Designing a helical minibinder against an ArsR/SmtB family transcription factor

This site poses the problem of covering greasy side chains spread over several helices while accommodating the polar and charged groups among them. The target is an ArsR/SmtB family transcription factor from Brucella pseudogrignonensis, and the binder is a 66-residue protein with two helices. All structures and binding effects here are computed, not measured.

Target sequence: MILQILRAFCPSNNLNCETDVSLKSLVNDPKSLTEFSDTLQGLANSHRLAIISRLQDREMSVGDLAKDLEISPSSLSRHLAKLKEAGFVTIRSDGKNRIYAANKHAIAYFATRLRVLLNNSTR

Starting binder: SSKKDKLIRKLIKEVERAIKKVKKAIKAAKKKKDGGKNVKEIVKAALKNLIKIVLMILEFILRDDD

This is the structural model for those sequences.
């Protein structure tokens, strides 16, 4: 469930791509630039980042998370769906409740890839 | 914790500002203005700044995990 994250760093749709994308290559390829920008803007949302921070501490149901963040459950559910699609959260069922957790491996992978991208762009 | 939440909220405001700069830079790049000589560098700088802030948040979040 990290396909969207991998595509941000391998625009040729090669999920096993070992060639790092560079900012120079991104600005010269409008398709790749748009895909990378959309991924970053989709993840860099105030509610979605706050959700990840809370879920990093513990698993939470939609109801508990909505109370903690003080937003409507319907708005929260839309943010969680986007995070799940991007691979940053996982879901499990506990009876009738859906319990969300942060996908720590996907978050760490994304952070590592961003760090590599920055290091390459300073040269 | 409350301190972690305050720092993350502050960084999120910086992310929101950085996103606006990226959107503006990409929009300018698509219009191919005379500033187009430097438009790609403006887009690159805006993306670099956004990536730095997002990375800072993610690394801070990961630092507190068990």
């Amino acid at each position: 469930m990290i396909l969207q994250i991998l595509r941000a760093f391998c625009p040729s749709n090669n999920l096993n791509c070992e060639t790092d994308v560079s900012l120079k290559s991104l600005v010269n390829d409008p398709k790749s630039l748009t895909e990378f920008s959309d991924t970053l803007q989709g993840l860099a949302n105030s509610h979605r980042l706050a959700i990840i921070s809370r879920l990093q501490d513990r698993e939470m149901s939609v109801g508990d998370l909505a109370k903690d963040l003080e937003i409507s459950p319907s708005s929260l559910s839309r943010h969680l769906a986007k995070l799940k699609e991007a691979g940053f959260v996982t879901i499990r069922s506990d009876g009738k409740n859906r319990i969300y957790a942060a996908n720590k491996h996907a978050i760490a992978y994304f952070a590592t890839r961003l760090r590599v991208l920055l290091n390459n762009s300073t040269r | 914790s409350s301190k972690k939440d305050k720092l993350i909220r502050k960084l999120i405001k910086e992310v929101e500002r950085a996103i606006k700069k990226v959107k503006k830079a990409i929009k300018a790049a698509k219009k191919k203005k005379d500033g187009g000589k430097n438009v790609k560098e403006i887009v690159k700088a805006a993306l670099k700044n956004l990536i730095k802030i997002v990375l800072m948040i993610l690394e801070f979040i990961l630092r507190d995990d068990d």

Each variant is compared with the baseline, the best design so far, and its changes carry forward only if it becomes the new baseline. Changed residues are always the binder's, and the residues they touch are the target's.

Q: Ile26, in the first helix, only grazes the target's Ser37. Does changing Ile26 to Gln tend to improve or spoil predicted binding?

A: It tends to improve it, and this variant becomes the baseline. Gln26 hydrogen-bonds to the backbone of Pro30 and rests against Leu33, so its amide probably puts an underused position to work. The binder's Lys23 also gains a salt bridge to the target's Asp38.

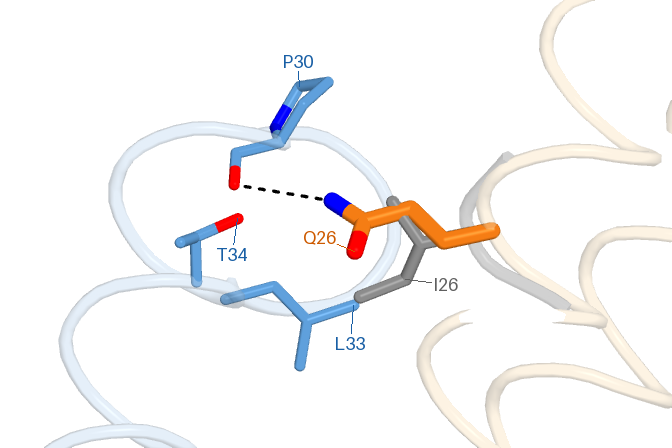
Ile26 to Gln near the target's Pro30, Leu33 and Thr34, with the old side chain gray, the new one orange and target residues blue. The close-ups each come from a single predicted structure, whose polar contacts are dashed; only those that persist from model to model count as bonds in the text.

Q: Ile12, in the first helix, lies against Ala44, Ser46 and Leu49. Does Ile12 to Met improve predicted binding?

A: No, it makes it worse. Met12 keeps Ser46 and Leu49 but loses Ala44. A flexible, unbranched chain may fill this spot less snugly.

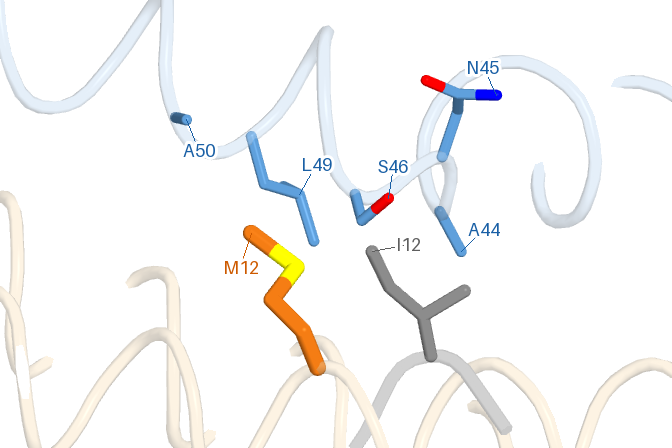
Ile12 to Met beside the target's Ala44, Ser46 and Leu49.

Q: Leu47, in the second helix, nestles among Leu23, Leu26, Leu33 and Phe36. What is the expected outcome of Leu47 to Phe?

A: Binding is likely impaired. Phe47 touches Leu33, Phe36 and Leu40, leaving Leu23 and Leu26. The ring is suitably greasy, but its shape may be a poorer match.

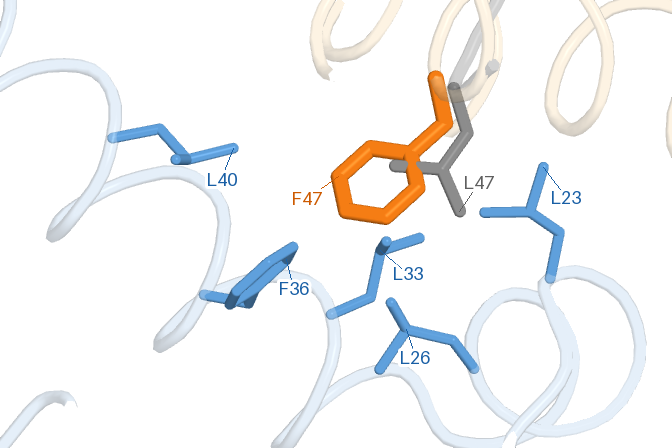
Leu47 to Phe with the target's Leu23, Leu26, Leu33, Phe36 and Leu40.

Q: Ile61, late in the second helix, contacts Leu49, Ile52 and Gln56. Can I order Ile61 to Gln without expecting to lose binding?

A: No, predicted binding drops sharply. Gln61 hydrogen-bonds to the backbone of Leu49 but gives up the packing. That bond apparently cannot repay the lost hydrophobic contact.

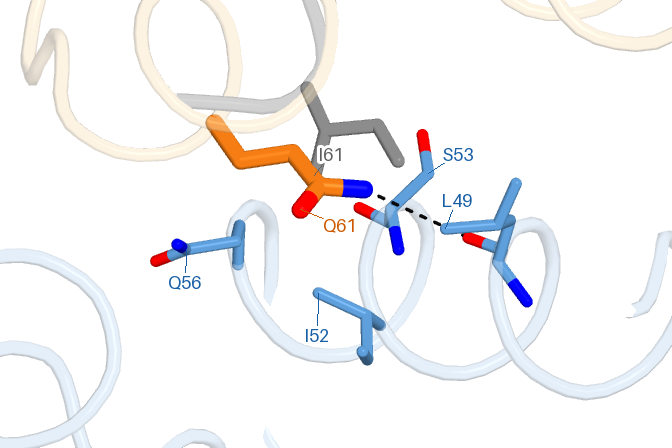
Ile61 to Gln beside the target's Leu49, Ile52 and Gln56.

Q: Val22, in the first helix, touches Leu33. Does Val22 to Ala tend to help or harm modelled binding?

A: It harms it greatly. Ala22 makes no lasting target contact, which suggests that a methyl group is too short to help cover Leu33.

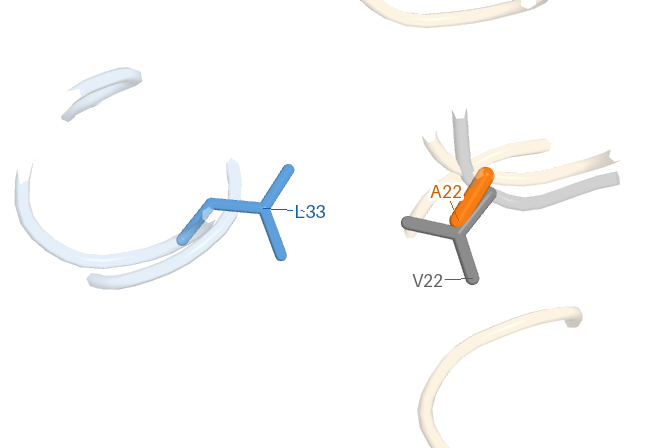
Val22 to Ala near the target's Leu33.

Q: Does Leu47 to Arg, at the position among Leu23, Leu26, Leu33 and Phe36, improve predicted binding?

A: No, it makes it far worse. The binder shifts, and Arg47 has no stable partner on the target. Burying a charge in this oily cluster is probably too costly.

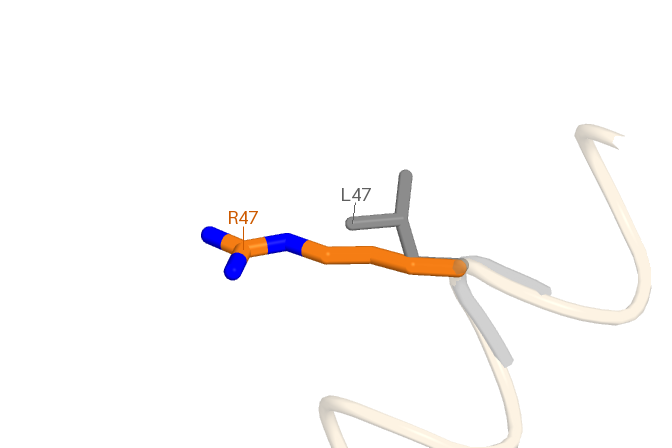
Leu47 to Arg, with the old binder overlaid on the new pose and no target residue near enough to draw.

Q: Ile12 touches Ala44, Ser46 and Leu49; Lys44, in the second helix, touches Leu23 and Val27; and Leu47 sits in its hydrophobic cluster. What is expected from combining Ile12 to Gly, Lys44 to Glu and Leu47 to Ile?

A: Binding is likely impaired. Gly12 only brushes Ser46 and Leu49, Glu44 adds Lys24, and Ile47 loses Leu26. Thinner packing and glycine's poor helix propensity are plausible causes, but the effects cannot be separated.

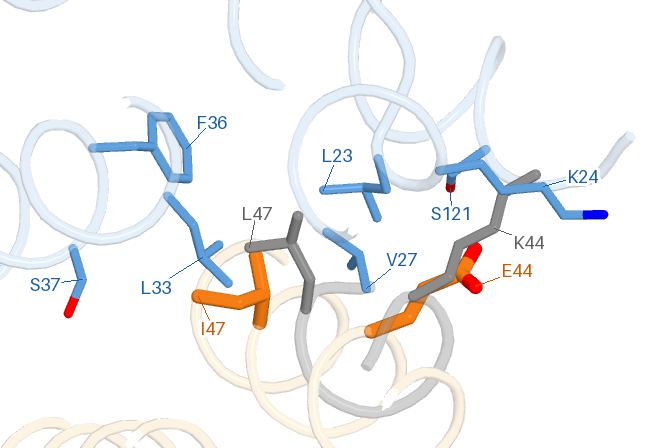
Leu47 to Ile and Lys44 to Glu near the target's Leu23, Lys24, Val27, Leu33 and Phe36.

Q: Can I order Leu47 to Gln, replacing the side chain that meets Leu23, Leu26, Leu33 and Phe36, and expect to keep binding?

A: No, predicted binding falls steeply. The binder moves, leaving Gln47 in faint contact with Gln41. Even an uncharged polar group seems unwelcome in the cluster.

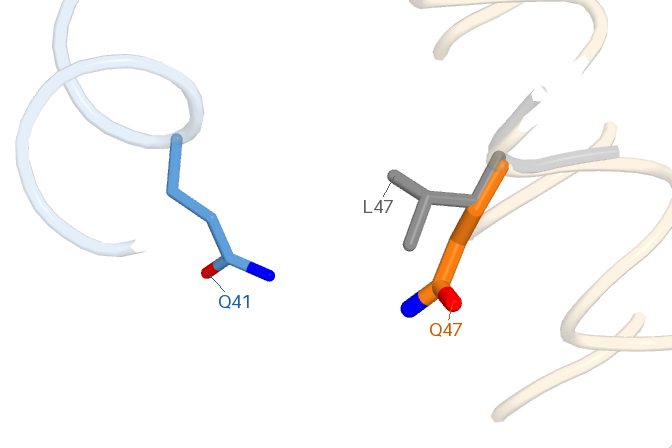
Leu47 to Gln near the target's Gln41, with the old binder overlaid on the new pose.

Q: Does Val22 to Ile, at the contact with Leu33, tend to improve or spoil predicted binding?

A: It seems to do neither, so valine stays. Ile22 still meets Leu33. Valine apparently already supplies enough bulk.

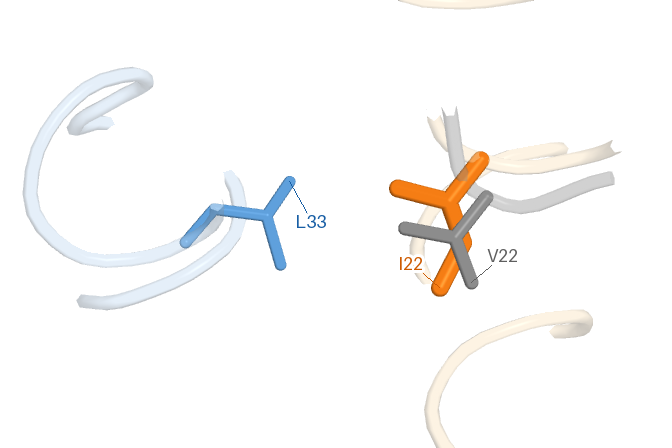
Val22 to Ile beside the target's Leu33.

Q: Lys48, in the second helix, lies against Leu23 and Leu118. Does Lys48 to Leu improve computed binding?

A: No, it weakens it. Leu48 keeps only Leu23. Lysine's long hydrocarbon stem may span a gap that the shorter leucine cannot.

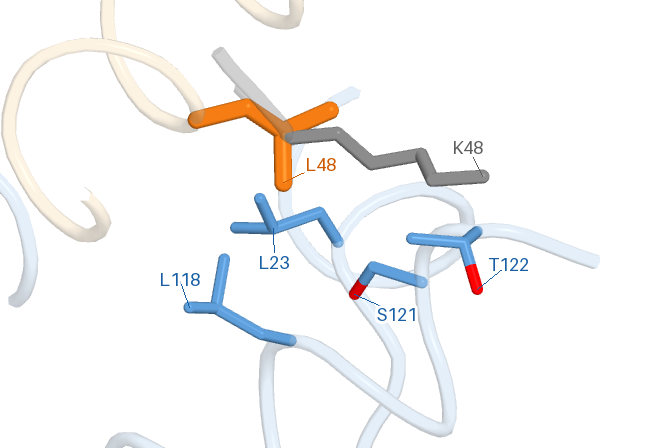
Lys48 to Leu with the target's Leu23, Leu118 and Ser121.

Q: Leu55, in the second helix, rests on Ala111 and Arg115. What is the expected outcome of Leu55 to Trp?

A: Binding is likely impaired. Trp55 adds Leu114 and Leu118, but the binder's Glu59 loses its salt bridge to Arg115 and the binder's Lys48 loses Leu118. The large ring may gain contact at its neighbors' expense.

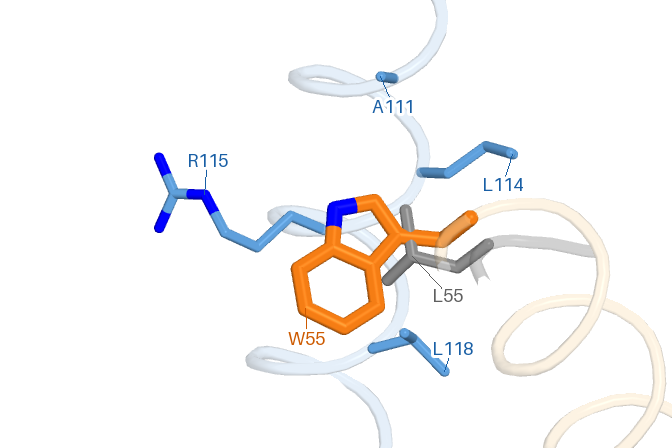
Leu55 to Trp beside the target's Ala111, Leu114, Arg115 and Leu118.

Q: Can I order Ile12 to Phe, at the contact with Ala44, Ser46 and Leu49, without expecting weaker binding?

A: No, binding likely drops. Phe12 keeps Ala44 and Ser46 but trades Leu49 for the polar Asn45. Like methionine, it seems to fit this patch less well than isoleucine.

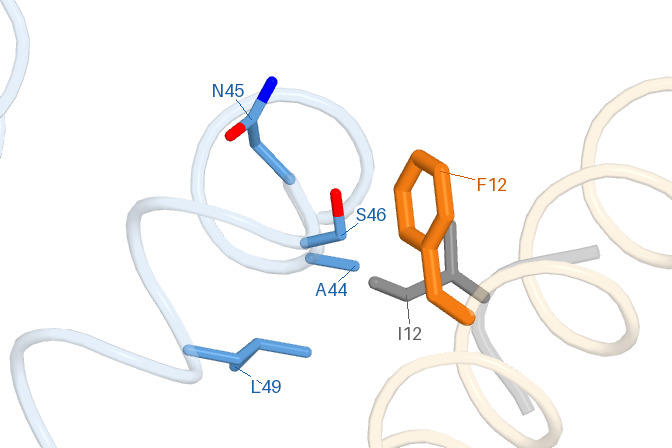
Ile12 to Phe with the target's Ala44, Asn45, Ser46 and Leu49.

Q: Lys40, early in the second helix, touches Val27 and hydrogen-bonds to Asn28. Does Lys40 to Tyr tend to improve or spoil predicted binding?

A: It tends to improve it, giving a new baseline. Tyr40 gives up the hydrogen bond and lies against Lys24 and Val27, while the binder's Lys44 and Lys48 gain hydrogen bonds to the target's Ser121. A broad ring probably covers this edge better.

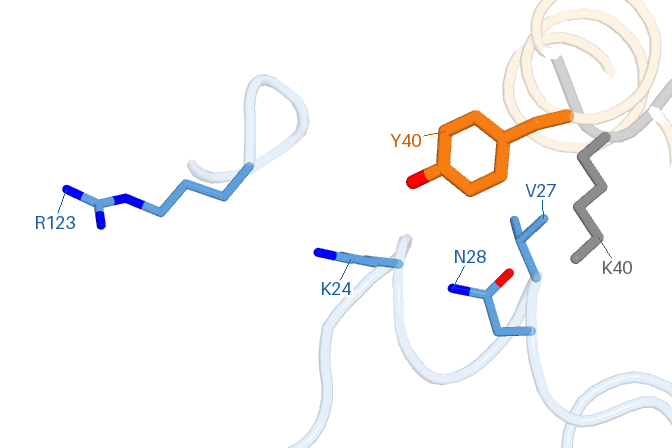
Lys40 to Tyr near the target's Lys24, Val27 and Asn28.

Q: Ile12 now touches Ala44, Asn45, Ser46 and Leu49; Leu47 occupies its cluster; and Ile51, in the second helix, meets Phe36, Leu114, Leu117 and Leu118. Do Ile12 to Met, Leu47 to Ile and Ile51 to Thr together improve predicted binding?

A: No, they make it far worse. Met12 loses Ala44 and Asn45, Ile47 loses Leu23 and Leu26, and Thr51 loses Phe36 and Leu117. The methionine was unfavorable by itself, and a smaller, polar residue at 51 may add to the damage, though its share is unknown.

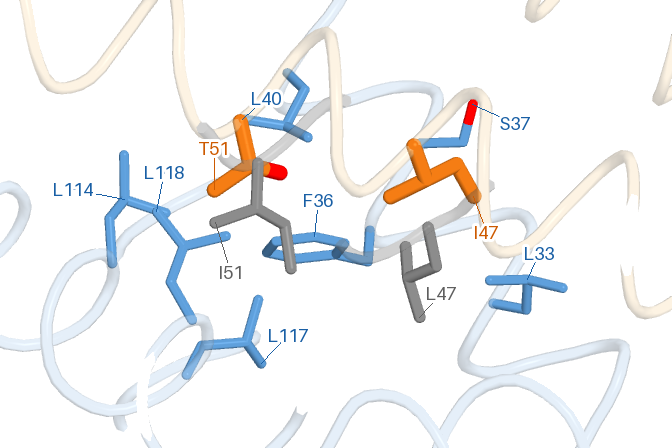
Leu47 to Ile and Ile51 to Thr near the target's Leu33, Phe36, Leu114, Leu117 and Leu118.

Q: Leu7 and Glu16, in the first helix, have no lasting target contact, while Ile57, in the second, touches Leu49. What is expected from Leu7 to Lys, Glu16 to Leu and Ile57 to Leu together?

A: Binding is likely improved, and all three changes enter the baseline. Lys7 stays clear of the target, Leu16 reaches Gln41, and Leu57 keeps Leu49. The added packing may help, as may leucine's preference for helices, but no single change can take the credit.

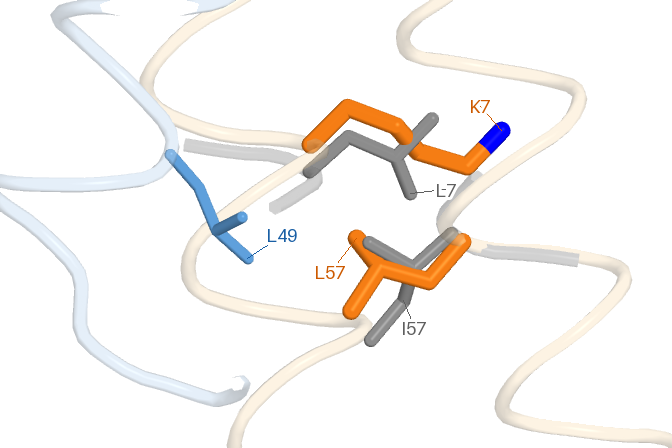
Ile57 to Leu and Leu7 to Lys, with the target's Leu49.

Q: Asp65, in the binder's tail, has no regular partner on the target. Can I order Asp65 to Ser without expecting to lose binding?

A: Yes, predicted binding holds steady, so the baseline stays. Ser65 hydrogen-bonds to the target's Asp57, but such a bond from a mobile tail probably competes with water and adds little.

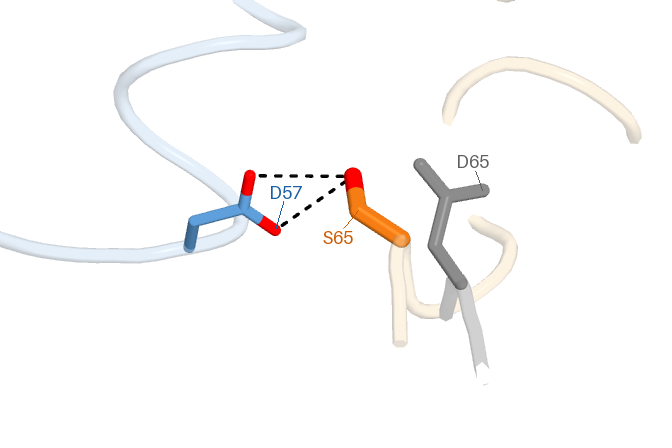
Asp65 to Ser beside the target's Asp57.

Q: Gln26 bonds to the Pro30 backbone and touches Leu33; Tyr40 covers Lys24, Val27 and Asn28; and Lys44 bonds to the Ser121 backbone. Do Gln26 to Thr, Tyr40 to Lys and Lys44 to Glu together tend to improve or spoil predicted binding?

A: They tend to spoil it. Thr26 touches Pro30 and Leu33 without the hydrogen bond, Lys40 returns to its earlier contacts, and Glu44 leaves Ser121 for Val27. Undoing the favorable tyrosine and losing the backbone bonds could each contribute.

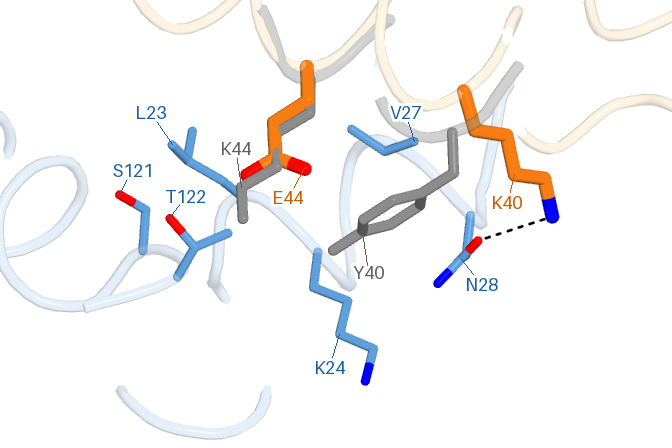
Tyr40 to Lys and Lys44 to Glu near the target's Lys24, Val27, Asn28 and Ser121.

Q: In the current baseline, Leu47 still meets Leu23, Leu26, Leu33 and Phe36. Does Leu47 to Phe improve predicted binding in this setting?

A: No, it again makes it worse. This time Phe47 keeps all of leucine's partners, so the contacts do not explain the loss. The rigid ring may simply fit less comfortably.

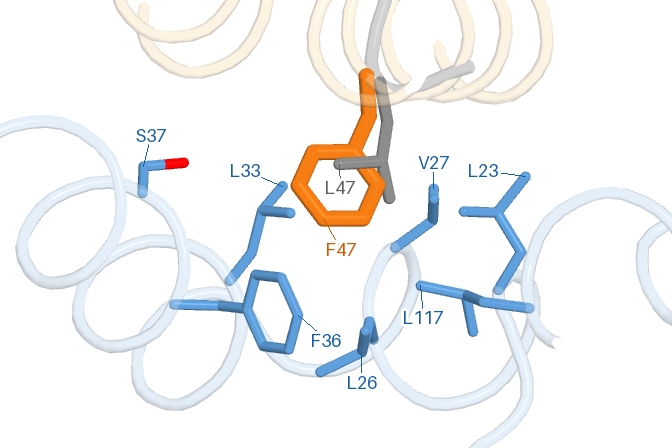
Leu47 to Phe among the target's Leu23, Leu26, Leu33 and Phe36.

Q: Ile19, in the first helix, touches Leu40 and Gln41. What is the expected outcome of Ile19 to Val?

A: Binding is likely comparable, and isoleucine stays. Val19 keeps Gln41 but loses Leu40, while the binder's Gln26 gains a hydrogen bond to the target's Thr34. The missing methyl group seems to matter little.

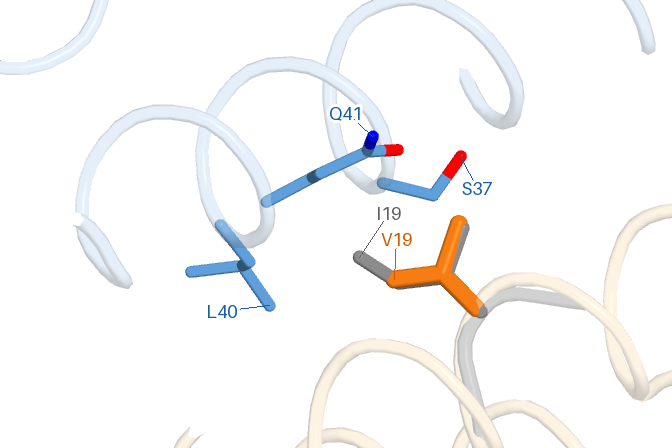
Ile19 to Val near the target's Ser37, Leu40 and Gln41.

The best design overall carries Leu7 to Lys, Glu16 to Leu, Ile26 to Gln, Lys40 to Tyr and Ile57 to Leu. It is predicted to bind far better than the starting binder, with a confidently modelled interface.

Final binder: SSKKDKKIRKLIKEVLRAIKKVKKAQKAAKKKKDGGKNVYEIVKAALKNLIKIVLMLLEFILRDDD

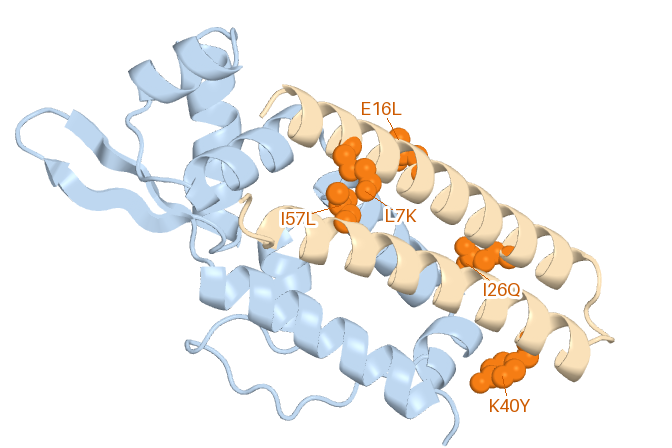
The final complex, with the target pale blue, the binder pale orange and side chains that differ from the start as orange spheres.

Against this target, the predictions favor a core of medium-sized aliphatic side chains. On the binder, that means Leu47 in the target's Leu23, Leu26, Leu33 and Phe36 cluster, Ile61 against Leu49 and Ile52, Ile12 across Ala44 to Leu49, and valine or isoleucine at 22 against Leu33. The binder's Ile51 and Leu55 extend this surface onto the target helix bearing Leu114 and Leu118.

At the rim, they favor binder side chains that combine packing with a polar tip: Gln26 at the target's Pro30, Tyr40 over Val27, and Lys48 reaching Leu118 and Ser121. Lys7, Leu16 and Leu57 are supported only as a set, while binder positions 19 and 65 allow some latitude. The predictions disfavor polar residues at binder positions 47 and 61, alanine at 22, leucine at 48, methionine at 12, and aromatic rings at 12, 47 and 55, even where a ring touches more of the target.